# Design review: a nanobody against a bacterial aldolase

An aspartate in a target loop stands out at this site, where several residues of the starting nanobody meet it through hydrogen bonds. The target is bacterial 2-dehydro-3-deoxy-phosphogluconate aldolase. All structures and binding effects described here are computed, not measured.

Target sequence: MGKVRVVPVLTIEDAESAPNLVSALVAGGLRVVEVTLRTPAALQAIQRAANEVADAVVGAGSVTSSSAVGIAIDAGAQFIVSPGLDEGVITACLDRGVAVIPGIATASELLHAIALGVDVVKLFPAEVVGGPAMISALSAVWPDVRFMPTGGISATNARNYFTLPQVLAVGGSWMVSSSAVGTGDWASITASAVTALELTRELP

Starting nanobody: QLQLVESGGGLVQAGGSLRLSCTASGSTYQMGWFRQGPGKEREFVAVIQKYAGGAYYVDSVKGRFTISRDNAKNTLYLQMNSLKSEDTAVYYCAATDIIFRRYDYWGKGTRVTVSS

Co-folded model of the target and the binder:
């Protein structure tokens, strides 16, 4: 199992499309996906993708409470991402042996995440809070912490993050066209996933 | 493919100590200890992260058990002090190879028996 460098962040309006969408991303080499809990279809989408796409690793994003952790895990989520730092979310995940990636935007939030036993965090919203420069600054203080920046990342700026040794992966949605999903153009989604993965291949 | 091999289990009297080890055949991210007591479901004991070394414990073992890891040796440890009869269980080492998954790799377990 190779390094995971790009994590598609999916907002799924129609749970019926979830297996095809996730299968198309896996076919393009992006086997780890984050499904946000922002739509009524989200939990069913997670369940469908986790049950029907064997090669995929499906997580839940936009998880903001400990009760939402339980619901997402029961639906089939294999990891949890939160947009911010919440102790209840973190401890609920750790108690269940499920990976958790809490969002941070400040040094104080990072310090708190470390105290809770976390060493991989989401910088969110990455482009708003300083992007690569913010990661460089935090890494100078905490060289052992690793980052998954998310928020405003696209094909044009993703490489700026991959030059940083503390960046394990980036989260984003630029490879998932809403028109391609809406028309069922899964070949286009697969091609975009291949292109997104190629952004990681020329790093020194 | 990733293999985990536990050792260090045995019979010990209440109040005693035991040190468990688990060696992984390759690189891991999160490593932890779980246990299954007689007639019980498997339960979480402790976990340790790869990079900053953050550790998290179930309440019933806090202050008595210490988890640690040696990344150069791919080895996980559990130091168990002040053992109680309730700690009697098969102890399982578990690991992930990436940060995005539940534990996919499990050892076969090592038995710990605490006699009163």
């Amino acid at each position: 199992m190779g390094k995971v460098r790009v994590v598609p962040v999916l907002t799924i309006e129609d749970a019926e499309s979830a297996p095809n969408l996730v299968s198309a991303l896996v076919a393009g080499g992006l086997r780890v996906v984050e499904v946000t809990l922002r739509t009524p279809a989200a939990l069913q989408a997670i369940q469908r993708a986790a049950n029907e796409v064997a090669d995929a690793v499906v997580g839940a994003g936009s998880v903001t409470s400990s009760s939402a952790v339980g619901i997402a895990i029961d639906a089939g989520a294999q990891f949890i991402v939160s947009p911010g730092l919440d102790e209840g979310v973190i401890t609920a995940c750790l108690d269940r042996g499920v990976a958790v990636i809490p969002g941070i935007a400040t040094a104080s939030e990072l310090l708190h995440a470390i105290a809770l036993g976390v060493d991989v965090v989401k910088l969110f919203p990455a482009e708003v809070v300083g992007g690569p420069a913010m990661i460089s600054a935090l890494s100078a203080v905490w060289p052992d912490v690793r980052f998954m920046p998310t928020g405003g990342i696209s094909a044009t700026n993703a490489r700026n993050y991959f030059t940083l040794p503390q960046v394990l992966a980036v989260g984003g949605s630029w490879m998932v066209s809403s028109s391609a999903v809406g028309t069922g153009d899964w070949a286009s989604i697969t091609a975009s996933a291949v292109t997104a993965l190629e952004l990681t291949r020329e790093l020194p | 493919q990733l293999q985990l091999v536990e050792s260090g289990g045995g019979l010990v009297q209440a109040g005693g100590s035991l040190r468990l080890s688990c060696t992984a055949s390759g690189s891991t991210y999160q490593m932890g200890w779980f246990r299954q007591g007689p007639g019980k479901e498997r339960e979480f004991v402790a976990v340790i992260q790869k990079y900053a070394g953050g550790a998290y414990y179930v309440d019933s073992v806090k202050g008595r058990f210490t988890i640690s890891r040696d990344n150069a040796k791919n080895t996980l440890y559990l130091q168990m002090n002040s053992l109680k009869s309730e700690d009697t269980a098969v102890y399982y080492c578990a690991a992930t190879d990436i940060i995005f998954r539940r534990y996919d790799y499990w050892g076969k377990g090592t038995r710990v028996t605490v006699s009163s």

Numbering is sequential along each chain, with no antibody scheme, and residues belong to the binder unless labelled as the target's. The aspartate is target D119. Elsewhere, Y56 lies against a target helix, F100 sits among hydrophobic side chains, and R102 pairs with the backbone of target Q78. Each round tests one mutation against the reference, the best design so far.

## The aspartate loop and the area around target R31

Round 1 tests Y51R, and predicted affinity is lower. Y51 rests against target D119, V120 and R146, with a backbone hydrogen bond to the aspartate. The variant cannot be placed reliably, so repulsion from target R146 is only a possible cause.

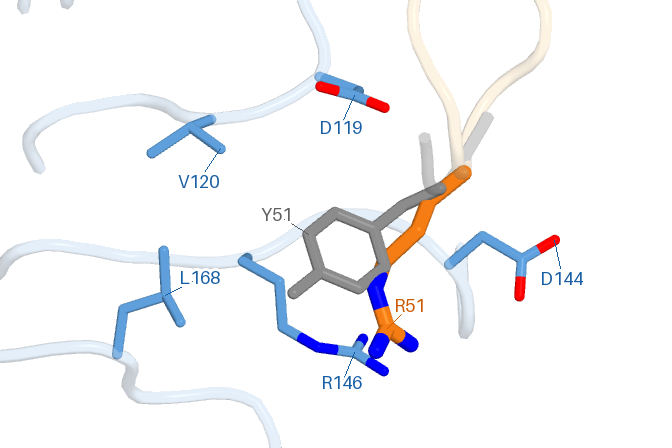
Y51R near target D119, V120 and R146, with the old side chain gray, the new one orange and target residues blue. The close-ups each come from a single predicted structure, whose polar contacts are dashed; the text counts only contacts that most of the models share.

In round 2, R101Y underperforms in silico. R101 touches target M1 and lies near the like charge of target R31. Removing that charge might seem helpful, but the tyrosine variant has no dependable pose to explain the result.

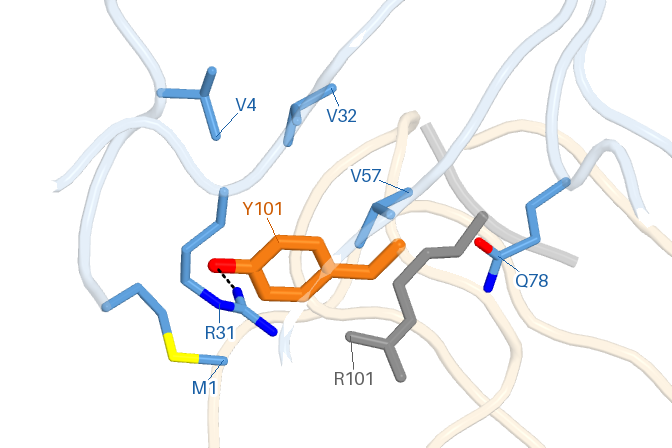
R101Y with target M1, R31, V57 and Q78.

With G54S in round 3, the nanobody is predicted to bind far more tightly, and this variant becomes the reference. Glycine only grazes target G117, whereas serine fits against target G117 and V118 and hydrogen-bonds to the latter's backbone. Q49 also gains a bond to the backbone of target G117. The small hydroxyl side chain probably helps anchor this loop.

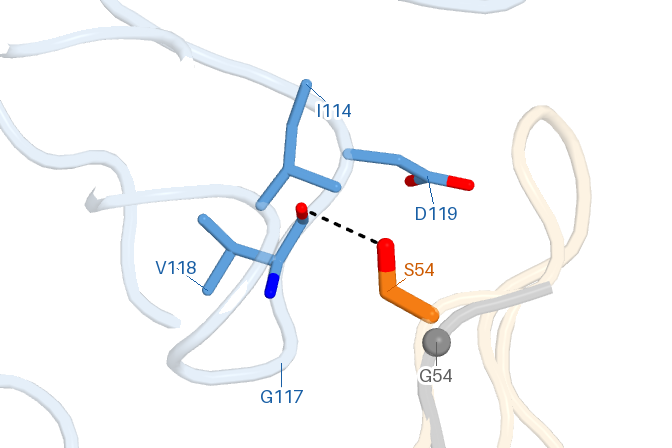
G54S beside target G117, V118 and D119.

Round 4 introduces A52F, and predicted affinity is far lower. A52 lies against target D119 and D144 and makes a backbone hydrogen bond to the former. The variant's placement is uncertain, but a phenyl ring may be too large here.

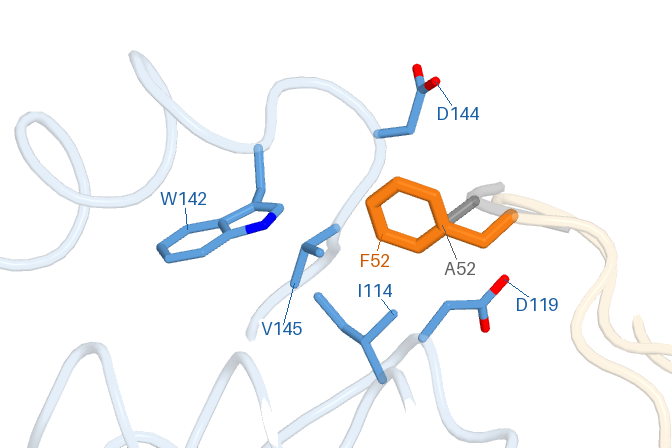
A52F with target D119, W142, D144 and V145.

A55T, in round 5, outperforms the reference in silico and is carried forward. Both alanine and threonine only brush target G117, so the contacts do not explain the gain.

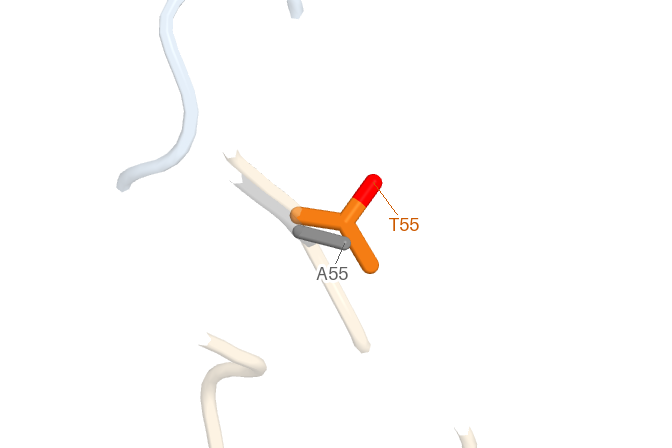
A55T, with no target residue close enough to be drawn.

## From target G97 back to the aspartate loop

Round 6 makes Y103I, which has far higher predicted affinity and joins the reference. Both residues touch target G97 and share a backbone hydrogen bond with it. The visible difference lies elsewhere, as V47 now reaches target L94. The smaller, branched side chain may let the nanobody settle closer to the helix.

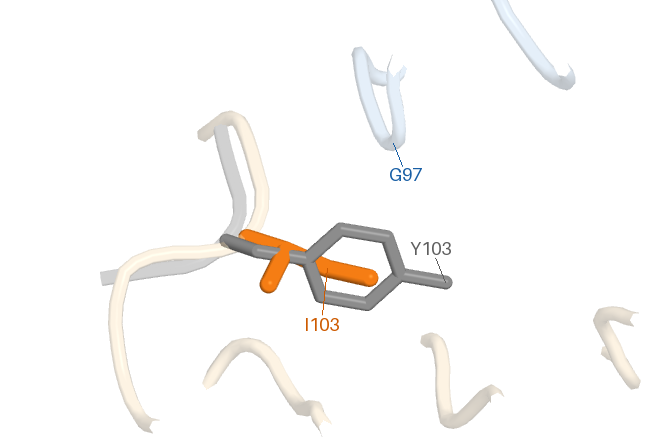
Y103I next to target G97.

In round 7, A52V leaves predicted affinity about the same, and alanine stays. Valine keeps the existing contacts and adds target V145, while G53 loses its backbone hydrogen bond to target D119. These changes may offset each other. Taken with A52F, the result suggests room for only modest growth.

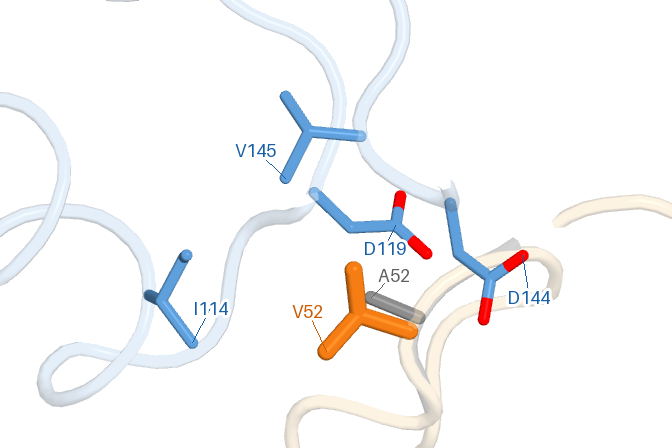
A52V near target D119, D144 and V145.

The R101F variant of round 8 is predicted to bind far more weakly. Phenylalanine removes the like-charge pairing with target R31 and meets target V57 and Q78. However, V47 loses target L94, F100 loses target V4, and G53 loses its bond to target D119. Since tyrosine also underperforms, an aromatic ring here may disturb how the wider interface sits.

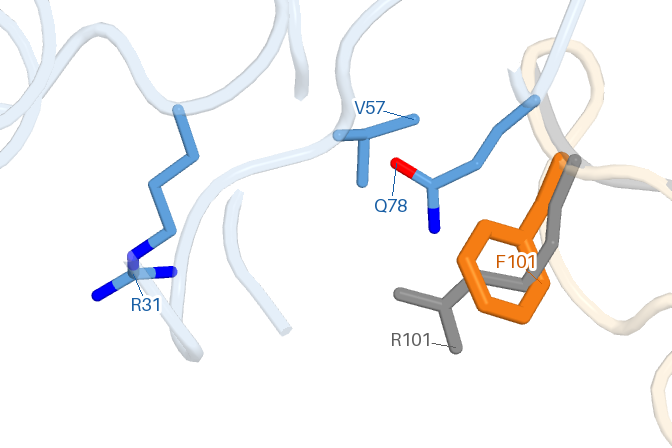
R101F with target R31, V57 and Q78.

Round 9 tries Y51F, which performs on a par with the reference in silico and is not adopted. Phenylalanine retains the backbone bond and the contacts with target D119, V120 and R146, dropping only target L168. The ring appears to matter more than its hydroxyl.

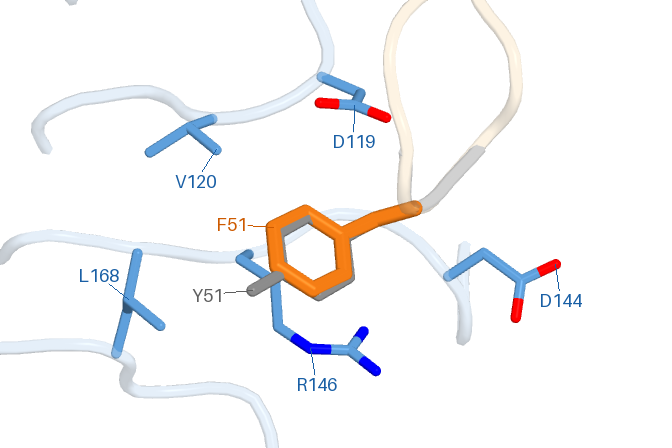
Y51F among target D119, V120, R146 and L168.

## The helix at target L94 and neighbouring loops

Predicted affinity is far lower with Y56V in round 10. Tyrosine spans target T91, L94 and D95 and hydrogen-bonds to the last, while valine only skims target L94, L116 and G117. F44 and V47 also lose target L94, and G53 loses its bond to target D119. Valine probably lacks both the reach and the polar tip that suit this helix.

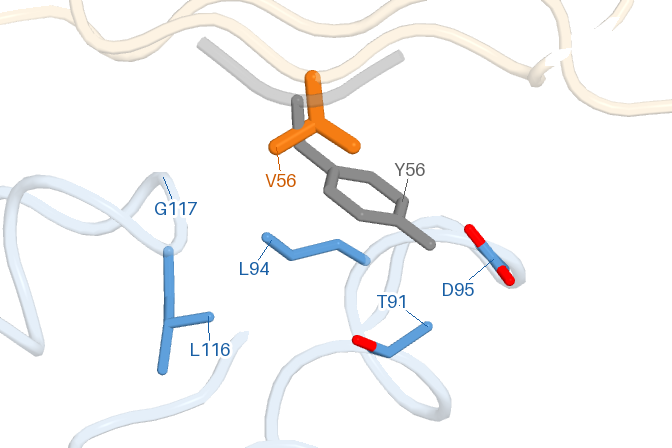
Y56V with target T91, L94 and D95.

Q49R, in round 11, underperforms by a wide margin in silico. Like glutamine, arginine bonds to the backbone of target G117 and contacts target V118 and D119. Y29 gains contacts with target D119 and V120, but F44 and V47 come away from the helix. Accommodating the longer side chain may cost that packing.

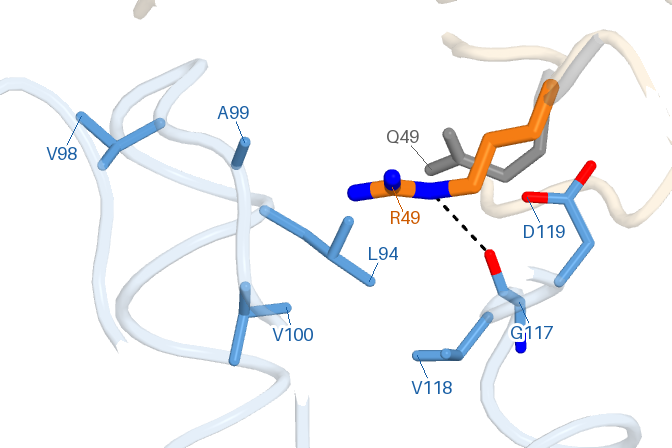
Q49R near target L94, G117, V118 and D119.

Round 12 brings R102L, which is predicted to bind more weakly. Leucine preserves the backbone hydrogen bond with target Q78 and the contacts with target Q78 and V98. The G53 bond to target D119 disappears, but nothing local explains the decline.

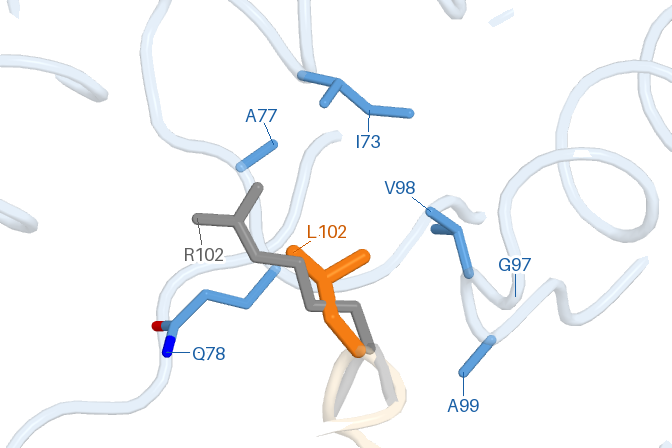
R102L beside target A77, Q78 and V98.

For Q30Y in round 13, predicted affinity is much lower. Glutamine makes only glancing contact with target L94, G97, V98 and A99. Tyrosine bonds to the backbone of target L94 and leans on target G97, and Y29 gains target D119 and V120. Only the G53 bond to target D119 is lost, so the contacts account poorly for so large a drop.

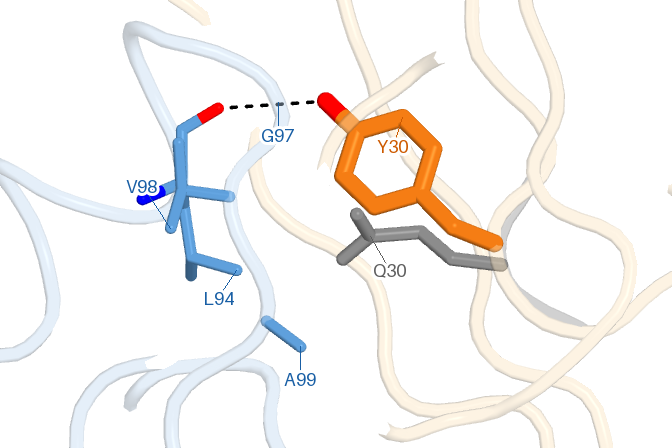
Q30Y with target L94, G97, V98 and A99.

## Around target G117 to V120

Round 14 repeats Y51R on the current reference, and the variant is predicted to bind far more weakly. The tyrosine's contacts with target D119, V120, R146 and L168 vanish, and arginine finds no stable partner. The nanobody shifts, and G53 loses its bond to target D119. This fits a preference for a neutral ring beside the positive target R146.

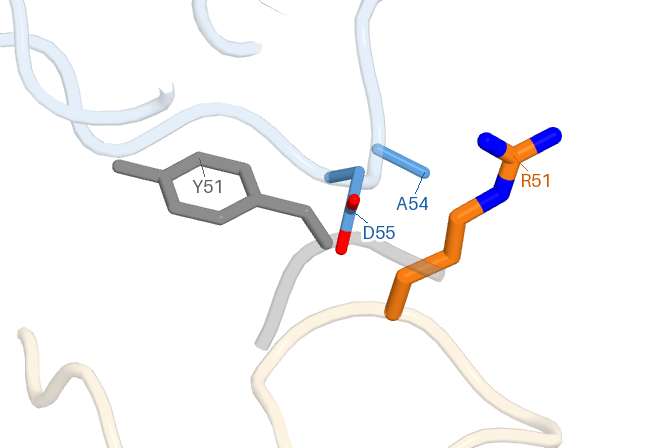
Y51R with the old binder laid onto the new pose, alongside target A54 and D55.

In round 15, Q49N strongly underperforms in silico. Asparagine keeps the bond to target G117 and the contact with target D119 but no longer reaches target V118. Y29 and I99 gain contacts, while V47 loses target L94 and G53 loses its bond to target D119. With arginine also disfavored, glutamine's length seems to fit this gap.

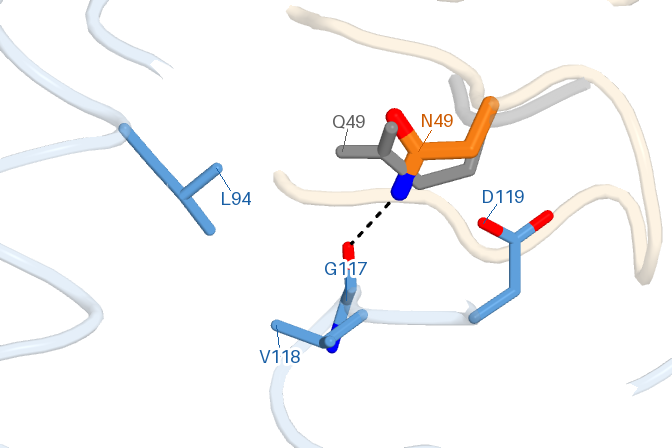
Q49N near target G117, V118 and D119.

## Target G97 and the hydrophobic pocket

Round 16 tests I103A, and predicted affinity is far lower. Alanine keeps the backbone hydrogen bond with target G97 but loses the packing against it, and the G53 bond to target D119 goes too. Isoleucine outperforms both alanine and tyrosine, which suggests a preference for intermediate bulk.

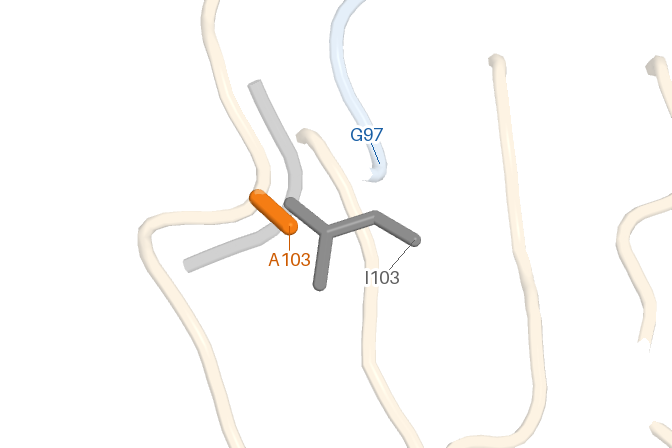
I103A next to target G97.

F100W, in round 17, is predicted to bind about as tightly as the reference, and phenylalanine stays. Both rings contact target V4, V7, V32, F79, I101 and M148, and tryptophan adds target A169. I99 gains target I101 and R101 gains target V57, while G53 loses its bond to target D119. The pocket seems to accept a larger ring without rewarding it.

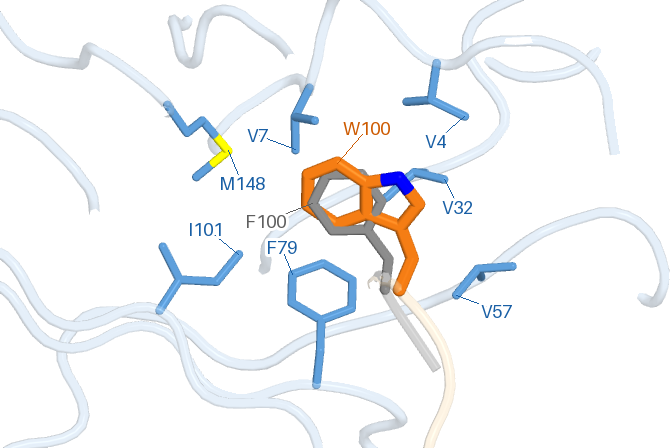
F100W among target V4, V7, V32, F79, I101 and M148.

## The whole interface

The best design of the series carries G54S, A55T and Y103I. It is predicted to bind far more tightly than the start, and its interface is modelled with confidence.

Final nanobody: QLQLVESGGGLVQAGGSLRLSCTASGSTYQMGWFRQGPGKEREFVAVIQKYAGSTYYVDSVKGRFTISRDNAKNTLYLQMNSLKSEDTAVYYCAATDIIFRRIDYWGKGTRVTVSS

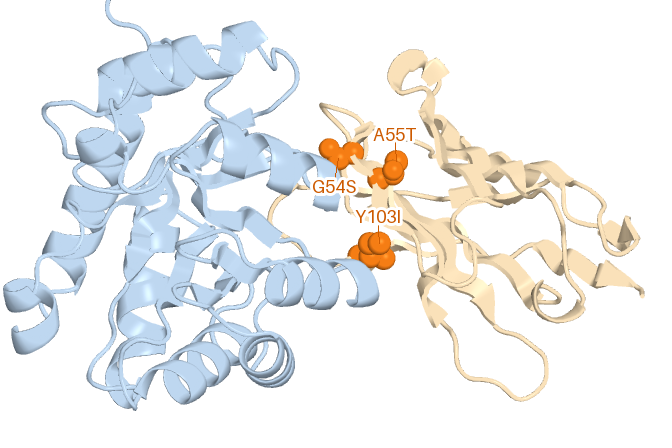
The final complex, with the target pale blue, the binder pale orange and side chains that differ from the start as orange spheres.

Along the loop holding target D119, the predictions favor glutamine at binder position 49, an aromatic ring at 51, a small side chain at 52 and serine at 54. Threonine is preferred at 55, for unclear reasons. The modelled helix contact rests on Y56, supported by F44 and V47. On the other side of the interface, the predictions favor phenylalanine or tryptophan at 100, arginine at 101 and 102, and isoleucine at 103.

They disfavor arginine at 49 or 51, shorter side chains at 49 or 56, leucine at 102, alanine at 103, and the aromatic rings tried at 30, 52, 101 and 103. Added local contacts do not reliably raise predicted affinity, so each mutation is best judged across the whole interface, including its effect on the packing against target L94.